Mutating an antibody Fv against a Flavobacterium endonuclease

The starting design was an antibody Fv modelled against an endonuclease from Flavobacterium, possibly a single domain of it. Its light chain lay across the target's strands and adjoining loops, while its heavy chain met a neighbouring helical stretch. Structures and binding outcomes alike came from computation, and nothing was measured. Residues are numbered sequentially along each chain.

Target sequence: MNHFVYILYSPTKDTYYIGETSDLENRLHWHNSGEFKSAYSKITNDWTVFFSFECQDIIQARKIEKHIKSMKSKIYLQNLSKHPEMSKKLIDRHP

Starting design: VH: EVQLLESGGGLVQPGGSLRLSCAASGFDIELSAVSWVRQAPGKGLEWVSAISAGRGNTYYADSVKGRFTISRDNSKNTLYLQMNSLRAEDTAVYYCAKGGETSPILYFWGQGTLVTVSS VL: DIQMTQSPSSLSASVGDRVTITCRASQSIRYYINWYQQKPGKAPKLLIYANRILDSGVPSRFSGSGSGTDFTLTISSLQPEDFATYYCQQGYSLPLTFGQGTKVEIK

Predicted structure:
Amino acid sequence: MNHFVYILYSPTKDTYYIGETSDLENRLHWHNSGEFKSAYSKITNDWTVFFSFECQDIIQARKIEKHIKSMKSKIYLQNLSKHPEMSKKLIDRHP
Amino acid sequence: EVQLLESGGGLVQPGGSLRLSCAASGFDIELSAVSWVRQAPGKGLEWVSAISAGRGNTYYADSVKGRFTISRDNSKNTLYLQMNSLRAEDTAVYYCAKGGETSPILYFWGQGTLVTVSS
Amino acid sequence: DIQMTQSPSSLSASVGDRVTITCRASQSIRYYINWYQQKPGKAPKLLIYANRILDSGVPSRFSGSGSGTDFTLTISSLQPEDFATYYCQQGYSLPLTFGQGTKVEIK
């Protein structure tokens, strides 16, 4: 199944948003239109996909999303985008 | 450490062919989008071609479409550019550059290899 | 294709000066702009991506700003090692396209 962990970046606010979804295109539209109900993503409307990768299922996606959020590190997020091997390791470590 | 090393440049006559190689180390070439970018002497940068991560979809600038073929050999961790029907305007330093999995950002560059197309 | 127009084509400045280089896209590229530095005889090096994120090891005197079609690279206090040619690049759509470059010379 197509489940994704995604990271959005707002250049205006210099901030990141981490989520999971089965429909990345629709979820990005909601973040930018202001229709998405999370108060955090409504801070701005210039969200871009910074990085995303496919997971095996929703359970894995949620585990990985929680892990990435727990790191609380912009540098960690930037390295995920730069080095695909890191996301592959996350998938292998969270079956 | 990510490293990219181009080779295979040289002097070739118009209409000739040349194959460039880019040996990658420090990353798995199948997991990143990789590009060729060229720079004619004293000129700016021109994107030439890219191959996507995974499936290896290929993309070309209009100036080289039909003449150049990008490919990779995952077992050798090497990117190739087959250049056919070469023209004087193809004279340039050719760089390979590594992006992310889907990213159009060129994070790492090789040192380049010179191709000279001259009578 | 999206054309990227840089200005100026070249400039001379003194150590310590604030330098600005502008880049204009022929259509909106939102924030999908990257900046590269190239020293003579060397490969380009990524400086800034996604408009304002500094690549690792890039000094904080470099910054990016702008949106839509108009973008600026700023060097807040020019250093001797900043002598180079700078390129903007749009990552919004294929083909990837670069500005023509701005050569920065230090007096």
């Amino acid at each position: 199944m197509n489940h994704f962990v995604y990271i959005l970046y707002s250049p205006t606010k210099d901030t990141y948003y981490i989520g999971e979804t089965s429909d990345l295109e629709n979820r990005l539209h909601w973040h930018n239109s202001g229709e998405f109900k999370s108060a955090y993503s409504k801070i701005t409307n210039d969200w871009t996909v910074f990085f995303s990768f496919e997971c095996q299922d929703i359970i894995q996606a949620r585990k990985i999303e929680k892990h990435i959020k727990s790191m609380k590190s912009k540098i960690y997020l930037q390295n995920l985008s730069k080095h695909p091997e890191m996301s592959k390791k996350l998938i292998d470590r969270h079956p | 450490e990510v490293q990219l090393l181009e080779s295979g440049g040289g002097l070739v006559q118009p209409g000739g062919s040349l194959r460039l190689s880019c040996a990658a180390s420090g990353f798995d070439i199948e997991l990143s989008a990789v590009s060729w970018v060229r720079q004619a002497p004293g000129k700016g940068l021109e994107w030439v071609s890219a191959i996507s991560a995974g499936r290896g979809n290929t993309y070309y600038a209009d100036s080289v479409k039909g003449r150049f073929t990008i490919s990779r050999d995952n077992s050798k961790n090497t990117l190739y550019l087959q250049m056919n029907s070469l023209r004087a305007e193809d004279t340039a330093v050719y760089y390979c550059a590594k992006g992310g999995e889907t990213s159009p950002i060129l994070y790492f560059w090789g040192q380049g290899t010179l191709v000279t197309v001259s009578s | 294709d999206i054309q990227m127009t840089q200005s100026p084509s070249s400039l001379s400045a003194s150590v310590g000066d604030r330098v600005t280089i502008t880049c204009r896209a022929s259509q909106s590229i939102r924030y999908y702009i990257n900046w590269y530095q190239q020293k003579p005889g060397k490969a380009p090096k990524l400086l800034i991506y996604a408009n304002r994120i500094l690549d690792s090891g890039v000094p904080s005197r470099f910054s990016g700003s702008g949106s839509g079609t108009d973008f600026t690279l700023t060097i807040s206090s020019l250093q001797p090692e900043d002598f180079a040619t700078y390129y903007c690049q749009q990552g919004y759509s294929l083909p990837l396209t670069f500005g023509q470059g701005t050569k920065v010379e230090i007096k």

Target K82 sat where the chains met, forming a salt bridge with light-chain D55, touching heavy-chain Y107 and F108, and hydrogen bonding through its backbone to heavy-chain K98. Heavy-chain D28 and L31 reached target E85. Light-chain Y31, Y32 and R52 covered target P11, T12, D14, D46 and T48, while light-chain Y49 and I53 rested against target F50. Each round was compared with the parent sequence, the best design up to that point, and its mutations were carried forward only if they improved on it.

The first round combined light-chain D55E and S56L and was predicted to bind far worse. No reliable pose emerged. Glutamate kept the charge that had paired with target K82 but lengthened its reach, and leucine put a hydrocarbon where serine had grazed that lysine. Either may have disturbed the pairing.

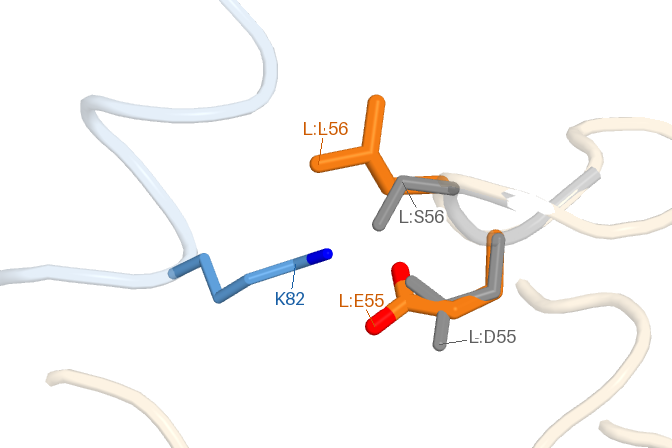
Light-chain D55E and S56L beside target K82, overlaid on the earlier pose, with old side chains gray, new ones orange and target residues blue. Each close-up shows one of several predicted models, with close polar atoms joined by dashes; some don't hold up in repeat predictions, and the text doesn't count them.

Heavy-chain D28N with light-chain R30Y and I53W, in round two, gave a large predicted loss and no dependable complex. Light-chain I53 had fitted against target Y9, F50 and Q78, where tryptophan may have been too bulky. Heavy-chain D28 had bonded to target E85 through the backbone, and light-chain R30 had only skimmed the surface, so their contacts offered less explanation.

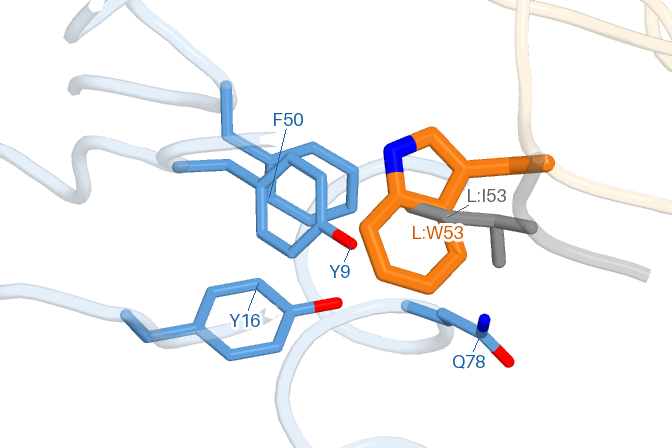
Light-chain I53W with target Y9, Y16, F50 and Q78.

Round three introduced heavy-chain G54R, G100N and E101N, and the variant outperformed the parent sequence in silico. Where glycine had hardly reached the target, heavy-chain N100 lay against F51, S81 and P84 and hydrogen bonded to both the side chain and backbone of S81. Heavy-chain N101 kept the glutamate's contact with target P84, added F51 and bonded to the backbone of S52. Heavy-chain R54 merely brushed target K88. The pose shifted, adding light-chain contacts with target P11, T48 and V49. Small neutral amides, able to donate and accept hydrogen bonds, plausibly suited the exposed backbone here. All three mutations were kept.

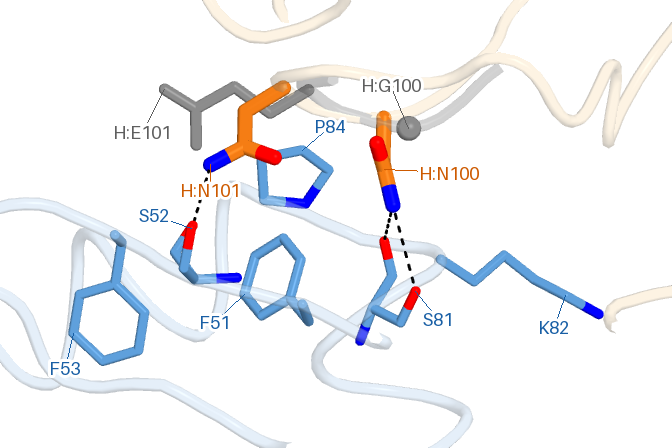
Heavy-chain G100N and E101N with target F51, S52, F53, S81, K82 and P84.

In round four, heavy-chain R54D and Y107D came out far behind in the prediction. The Fv could not be placed with confidence. Heavy-chain Y107 had bonded to target S81 and lain along K82, and aspartate, despite its complementary charge, probably could not replace the ring. The arginine had made little contact.

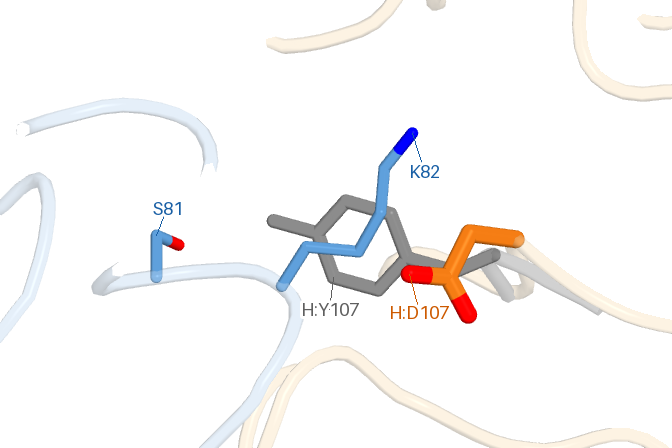
Heavy-chain Y107D with target S81 and K82, overlaid on the earlier pose.

Light-chain R30Y, Y32R and D55G followed in round five and were predicted to be deleterious. The original residues had supplied, respectively, a hydrogen bond to the backbone of target W47, packing on T48 with a bond to the V49 backbone, and the salt bridge to K82. None of the replacements held a stable contact, and neighbouring light-chain contacts with target Y9, P11 and T48 also went, suggesting a general loosening.

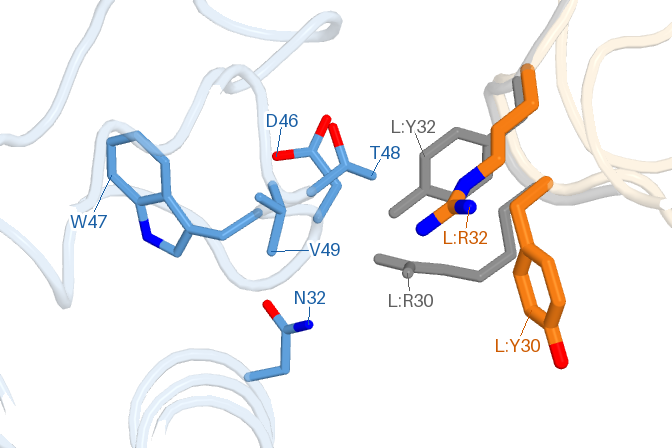
Light-chain R30Y and Y32R with target N32, D46, W47, T48 and V49.

Round six paired heavy-chain N100D with light-chain N51V, for a large predicted loss. The model found no convincing arrangement. Aspartate matches asparagine in shape but lacks its hydrogen bond donor, which may have been needed at target S81, and it brought a charge next to F51. Valine meanwhile replaced an asparagine that had touched target P11.

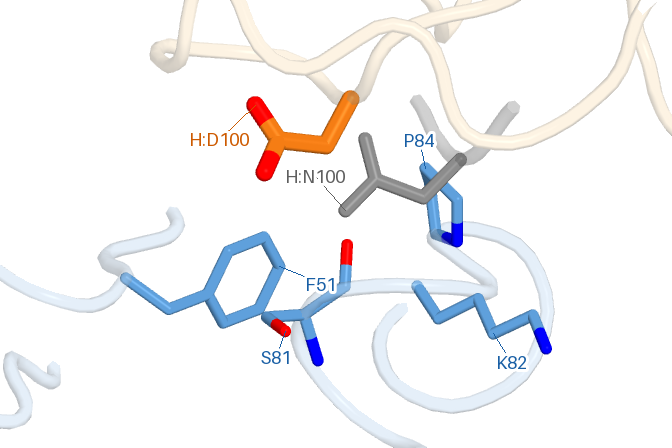
Heavy-chain N100D with target F51, S81, K82 and P84.

With heavy-chain D28N and light-chain Y31L, round seven underperformed badly in silico, leaving the pose unresolved. Light-chain Y31 had spanned target P11, D46 and T48 and hydrogen bonded to T12, and leucine has neither its flat ring nor its hydroxyl. The heavy-chain mutation, seen in a large loss before, could also have contributed.

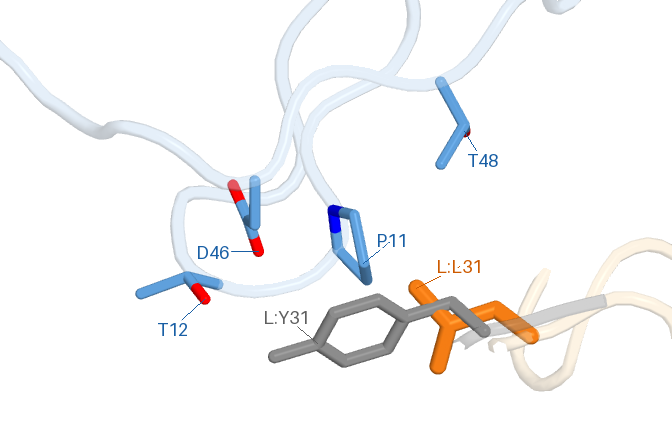
Light-chain Y31L with target P11, T12, D46 and T48.

The eighth round tested heavy-chain F27L with light-chain N51H and R52F, and was predicted to bind worse. Light-chain F52 still touched target P11 but lost the arginine's bond to its backbone and the contact with acidic D14, while light-chain H51 came away from P11. Heavy-chain position 27 remained marginal to target E85. The pose moved, separating light-chain Y31 from target T48, and a new bond from heavy-chain T102 to the target S52 backbone apparently did not compensate.

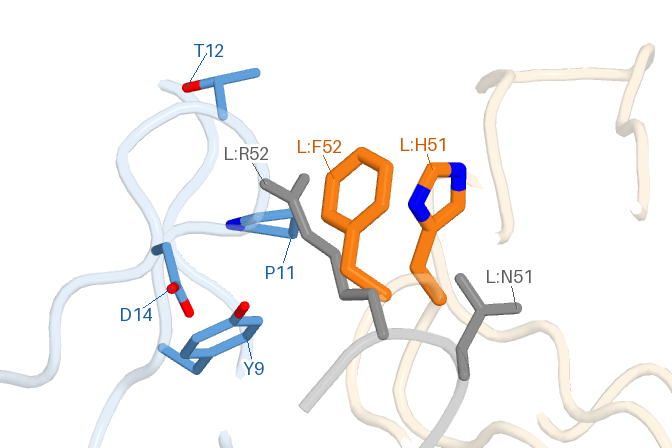
Light-chain N51H and R52F with target Y9, P11, T12 and D14.

Heavy-chain N101L and light-chain Y49F and S56G made up round nine, which fell far behind in the prediction. No trustworthy complex was obtained. A leucine side chain could not reproduce the polar bonding of heavy-chain N101 near target S52, a possible cause. The other mutations removed hydroxyls from residues beside target F50 and K82.

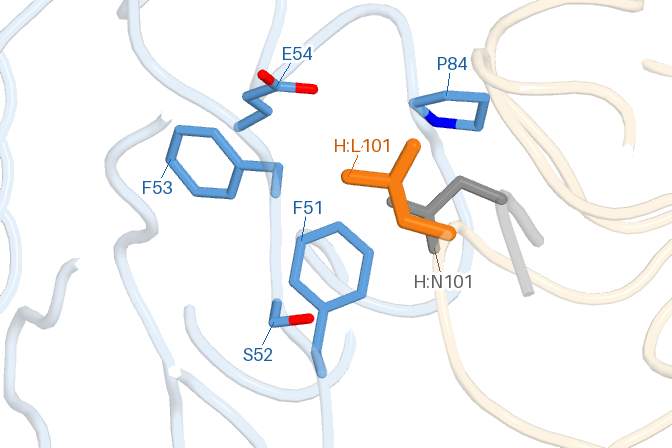
Heavy-chain N101L with target F51, S52, F53, E54 and P84.

Round ten brought heavy-chain S103P and light-chain S56D, and a predicted gain. Serine had scarcely met target K82, whereas light-chain D56 formed a salt bridge with it alongside D55. Heavy-chain N100 gained contact with K82 but gave up its bond to the S81 side chain. Heavy-chain position 103 made no lasting contact before or after. The charge pairing was the more visible explanation, although proline may have stiffened the loop. Both mutations entered the parent sequence.

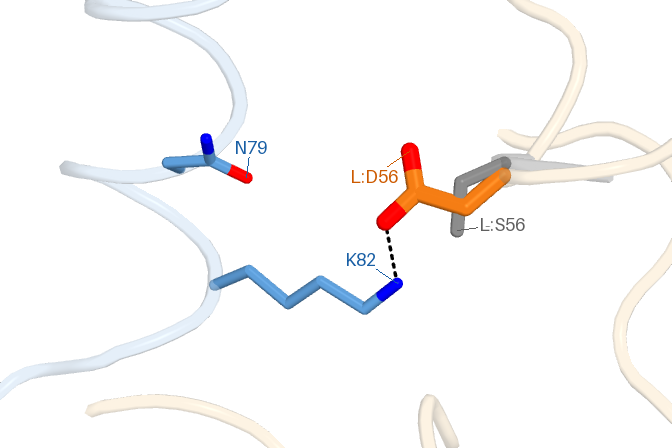
Light-chain S56D with target N79 and K82.

In round eleven, heavy-chain N100D and light-chain I53L were predicted to be strongly deleterious. The binding mode became uncertain. Leucine altered the branching of a side chain seated on target Y9 and F50, but aspartate at heavy-chain position 100 had now accompanied a large loss with different partners, strengthening the suspicion that the amide mattered.

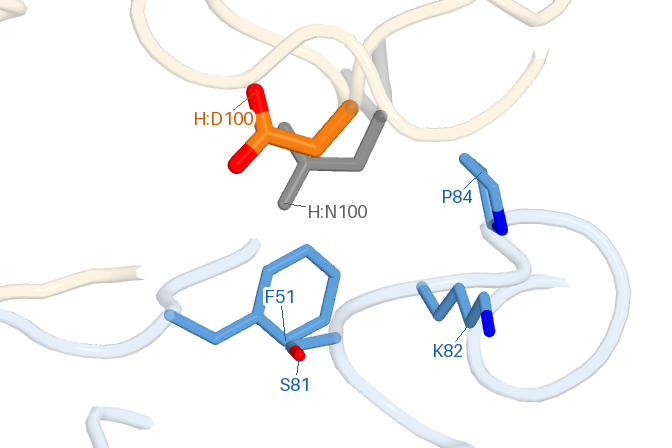
Heavy-chain N100D with target F51, S81, K82 and P84, overlaid on the earlier pose.

The twelfth round, heavy-chain Y107R with light-chain Y31F, was predicted to bind much worse and yielded no credible pose. Arginine put a positive charge where a ring had lain against target K82, inviting repulsion. Phenylalanine kept the ring that covered target P11, T12, D46 and T48 but removed its hydroxyl. The two effects could not be separated.

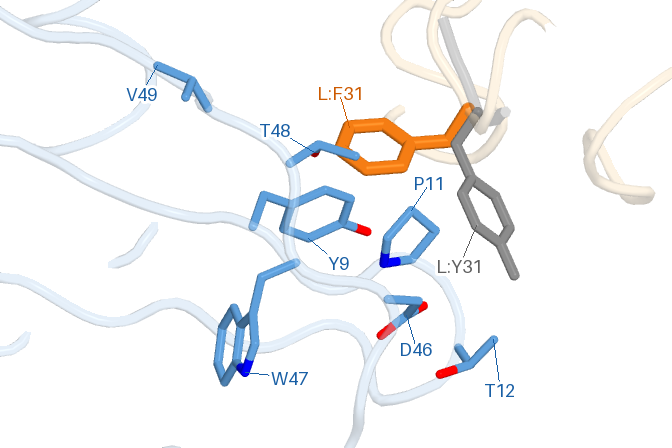
Light-chain Y31F with target Y9, P11, T12, D46, W47, T48 and V49, overlaid on the earlier pose.

Heavy-chain F27I and light-chain Y31I produced a large predicted loss in round thirteen, with no settled complex. Heavy-chain F27 had only grazed target E85, though it may have supported its own loop. Light-chain Y31 had much more contact to lose, and its partly polar site seemed to prefer tyrosine to each hydrophobic substitute tried.

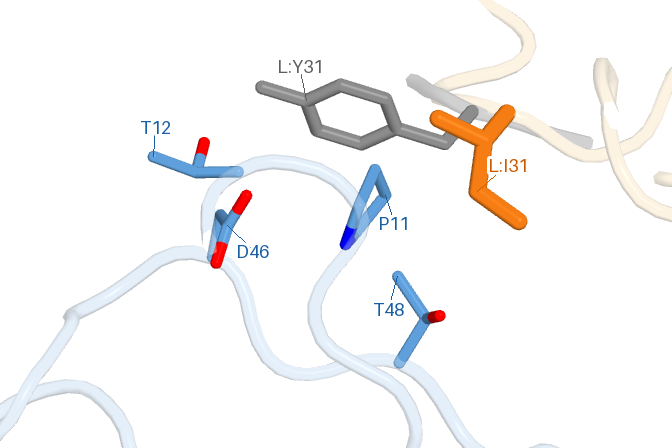
Light-chain Y31I with target P11, T12, D46 and T48.

Round fourteen combined heavy-chain F108L with light-chain D56Y and underperformed by a wide margin in silico. No pose could be trusted. The mutations removed the ring against target K82 and H83 and the recently acquired salt bridge, presumably weakening both the nonpolar and the charged surroundings of that lysine.

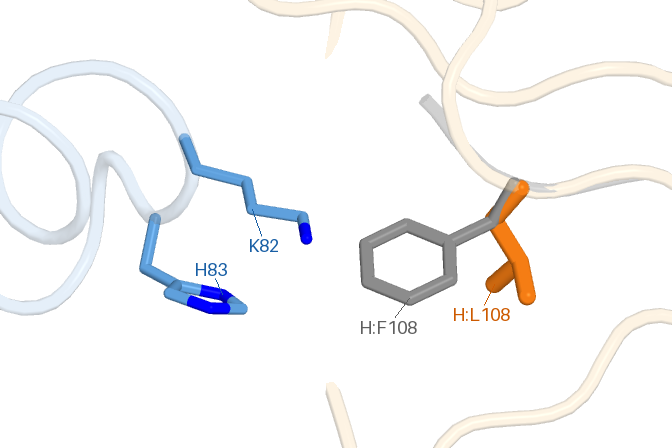
Heavy-chain F108L with target K82 and H83, overlaid on the earlier pose.

In round fifteen, heavy-chain N100H and light-chain A50M came out behind in the prediction. Histidine still touched target F51 and S81 but lost K82, P84 and the bond to the S81 backbone, and adjacent heavy-chain N101 let go of F51 and S52. Methionine pressed on target Y9, which alanine had barely reached, while light-chain N51 left P11. The larger side chains seemed to displace their neighbours, despite new contacts from heavy-chain L31 and Y107 to target P84 and S81.

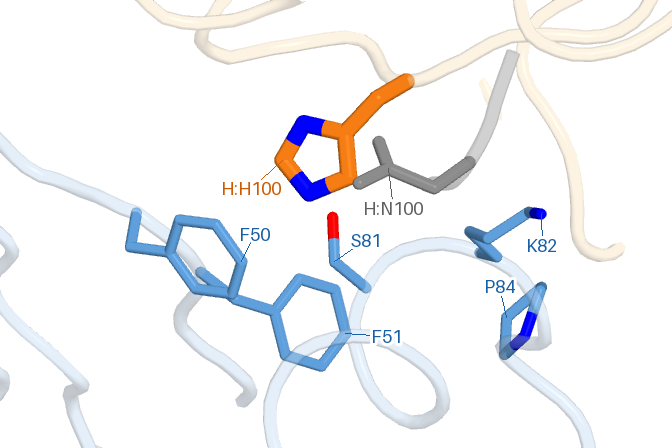
Heavy-chain N100H with target F50, F51, S81, K82 and P84.

Heavy-chain N100R and F108R with light-chain N51T, in round sixteen, were predicted to bind far worse. The complex was left undefined. Both arginines replaced residues touching target K82, so crowding and like-charge repulsion were plausible causes. Threonine also changed the residue against target P11.

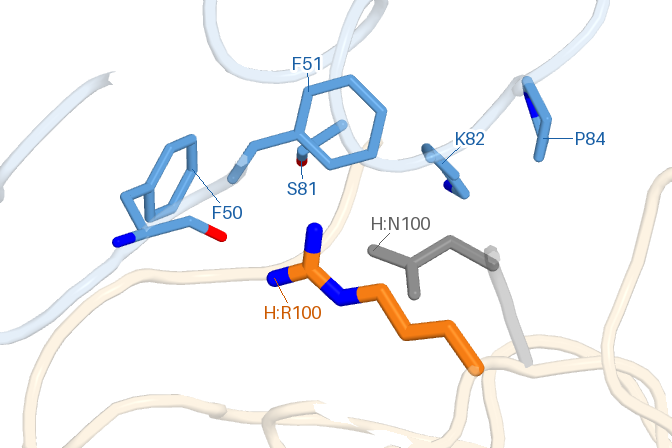
Heavy-chain N100R with target F50, F51, S81, K82 and P84, overlaid on the earlier pose.

Round seventeen tried light-chain Y32H and D55L, a large predicted loss that again lacked a reliable pose. Histidine offered a smaller ring to target T48, and leucine could not form the salt bridge with K82. Every replacement of light-chain D55 had accompanied a loss, though never as a lone mutation.

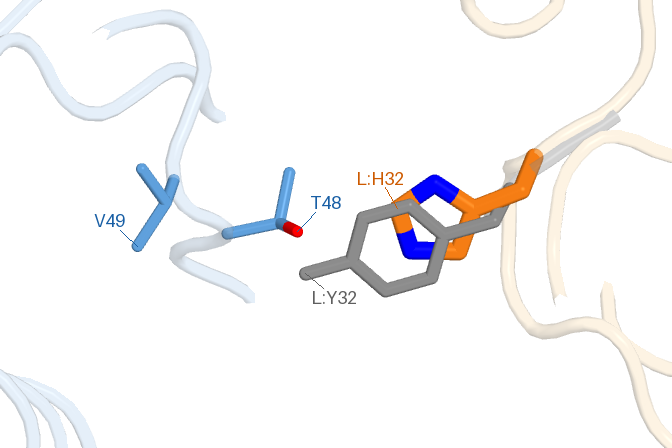
Light-chain Y32H with target T48 and V49.

In round eighteen, heavy-chain P104R and light-chain I53V were predicted to be beneficial. Valine kept the contact with target Y9 and exchanged F50 for Q78, and heavy-chain N100 recovered its bond to the S81 side chain. Valine retains the beta branching of isoleucine, unlike leucine or tryptophan, which may explain its fit. Heavy-chain position 104 stayed clear of the target, so contacts did not reveal any role for the arginine. Both mutations were retained.

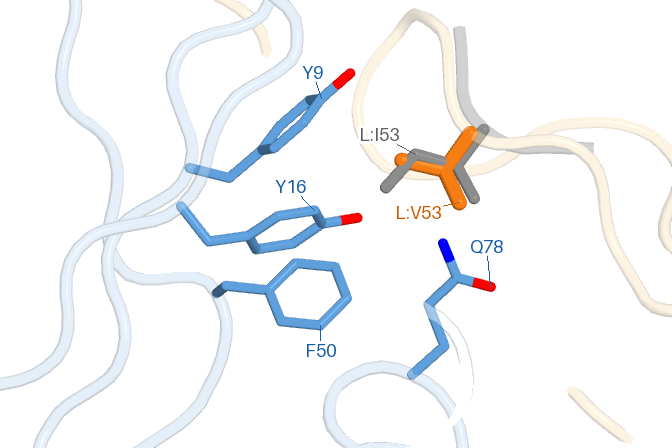
Light-chain I53V with target Y9, Y16, F50 and Q78.

This variant was the best overall, with a confidently modelled interface, and was predicted to bind far better than the starting design. It carried heavy-chain G54R, G100N, E101N, S103P and P104R, and light-chain I53V and S56D.

Final design: VH: EVQLLESGGGLVQPGGSLRLSCAASGFDIELSAVSWVRQAPGKGLEWVSAISARRGNTYYADSVKGRFTISRDNSKNTLYLQMNSLRAEDTAVYYCAKGNNTPRILYFWGQGTLVTVSS VL: DIQMTQSPSSLSASVGDRVTITCRASQSIRYYINWYQQKPGKAPKLLIYANRVLDDGVPSRFSGSGSGTDFTLTISSLQPEDFATYYCQQGYSLPLTFGQGTKVEIK

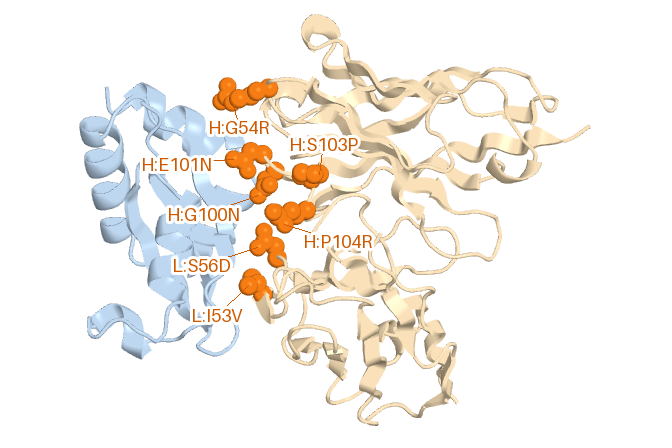
The whole final complex, with the target pale blue, the binder pale orange and side chains that differ from the start as orange spheres.

Because mutations always came in groups, the preferences at single positions remain inferences. Around target K82, the predictions favored aspartates at light-chain 55 and 56 for its charge, and aromatic rings at heavy-chain 107 and 108 for packing. At target F51, S52, S81 and P84, they favored asparagines at heavy-chain 100 and 101, compact and able to bond to backbone. On the remaining surface they favored light-chain Y31 and Y32 over target P11, D46 and T48, arginines at light-chain 30 and 52 for the target W47 and P11 backbones, and a small beta-branched residue at light-chain 53 against target Y9. They disfavored charge or added bulk at heavy-chain 100, larger residues at light-chain 50 and 53, loss of the interface tyrosines, and arginine in place of the rings beside target K82.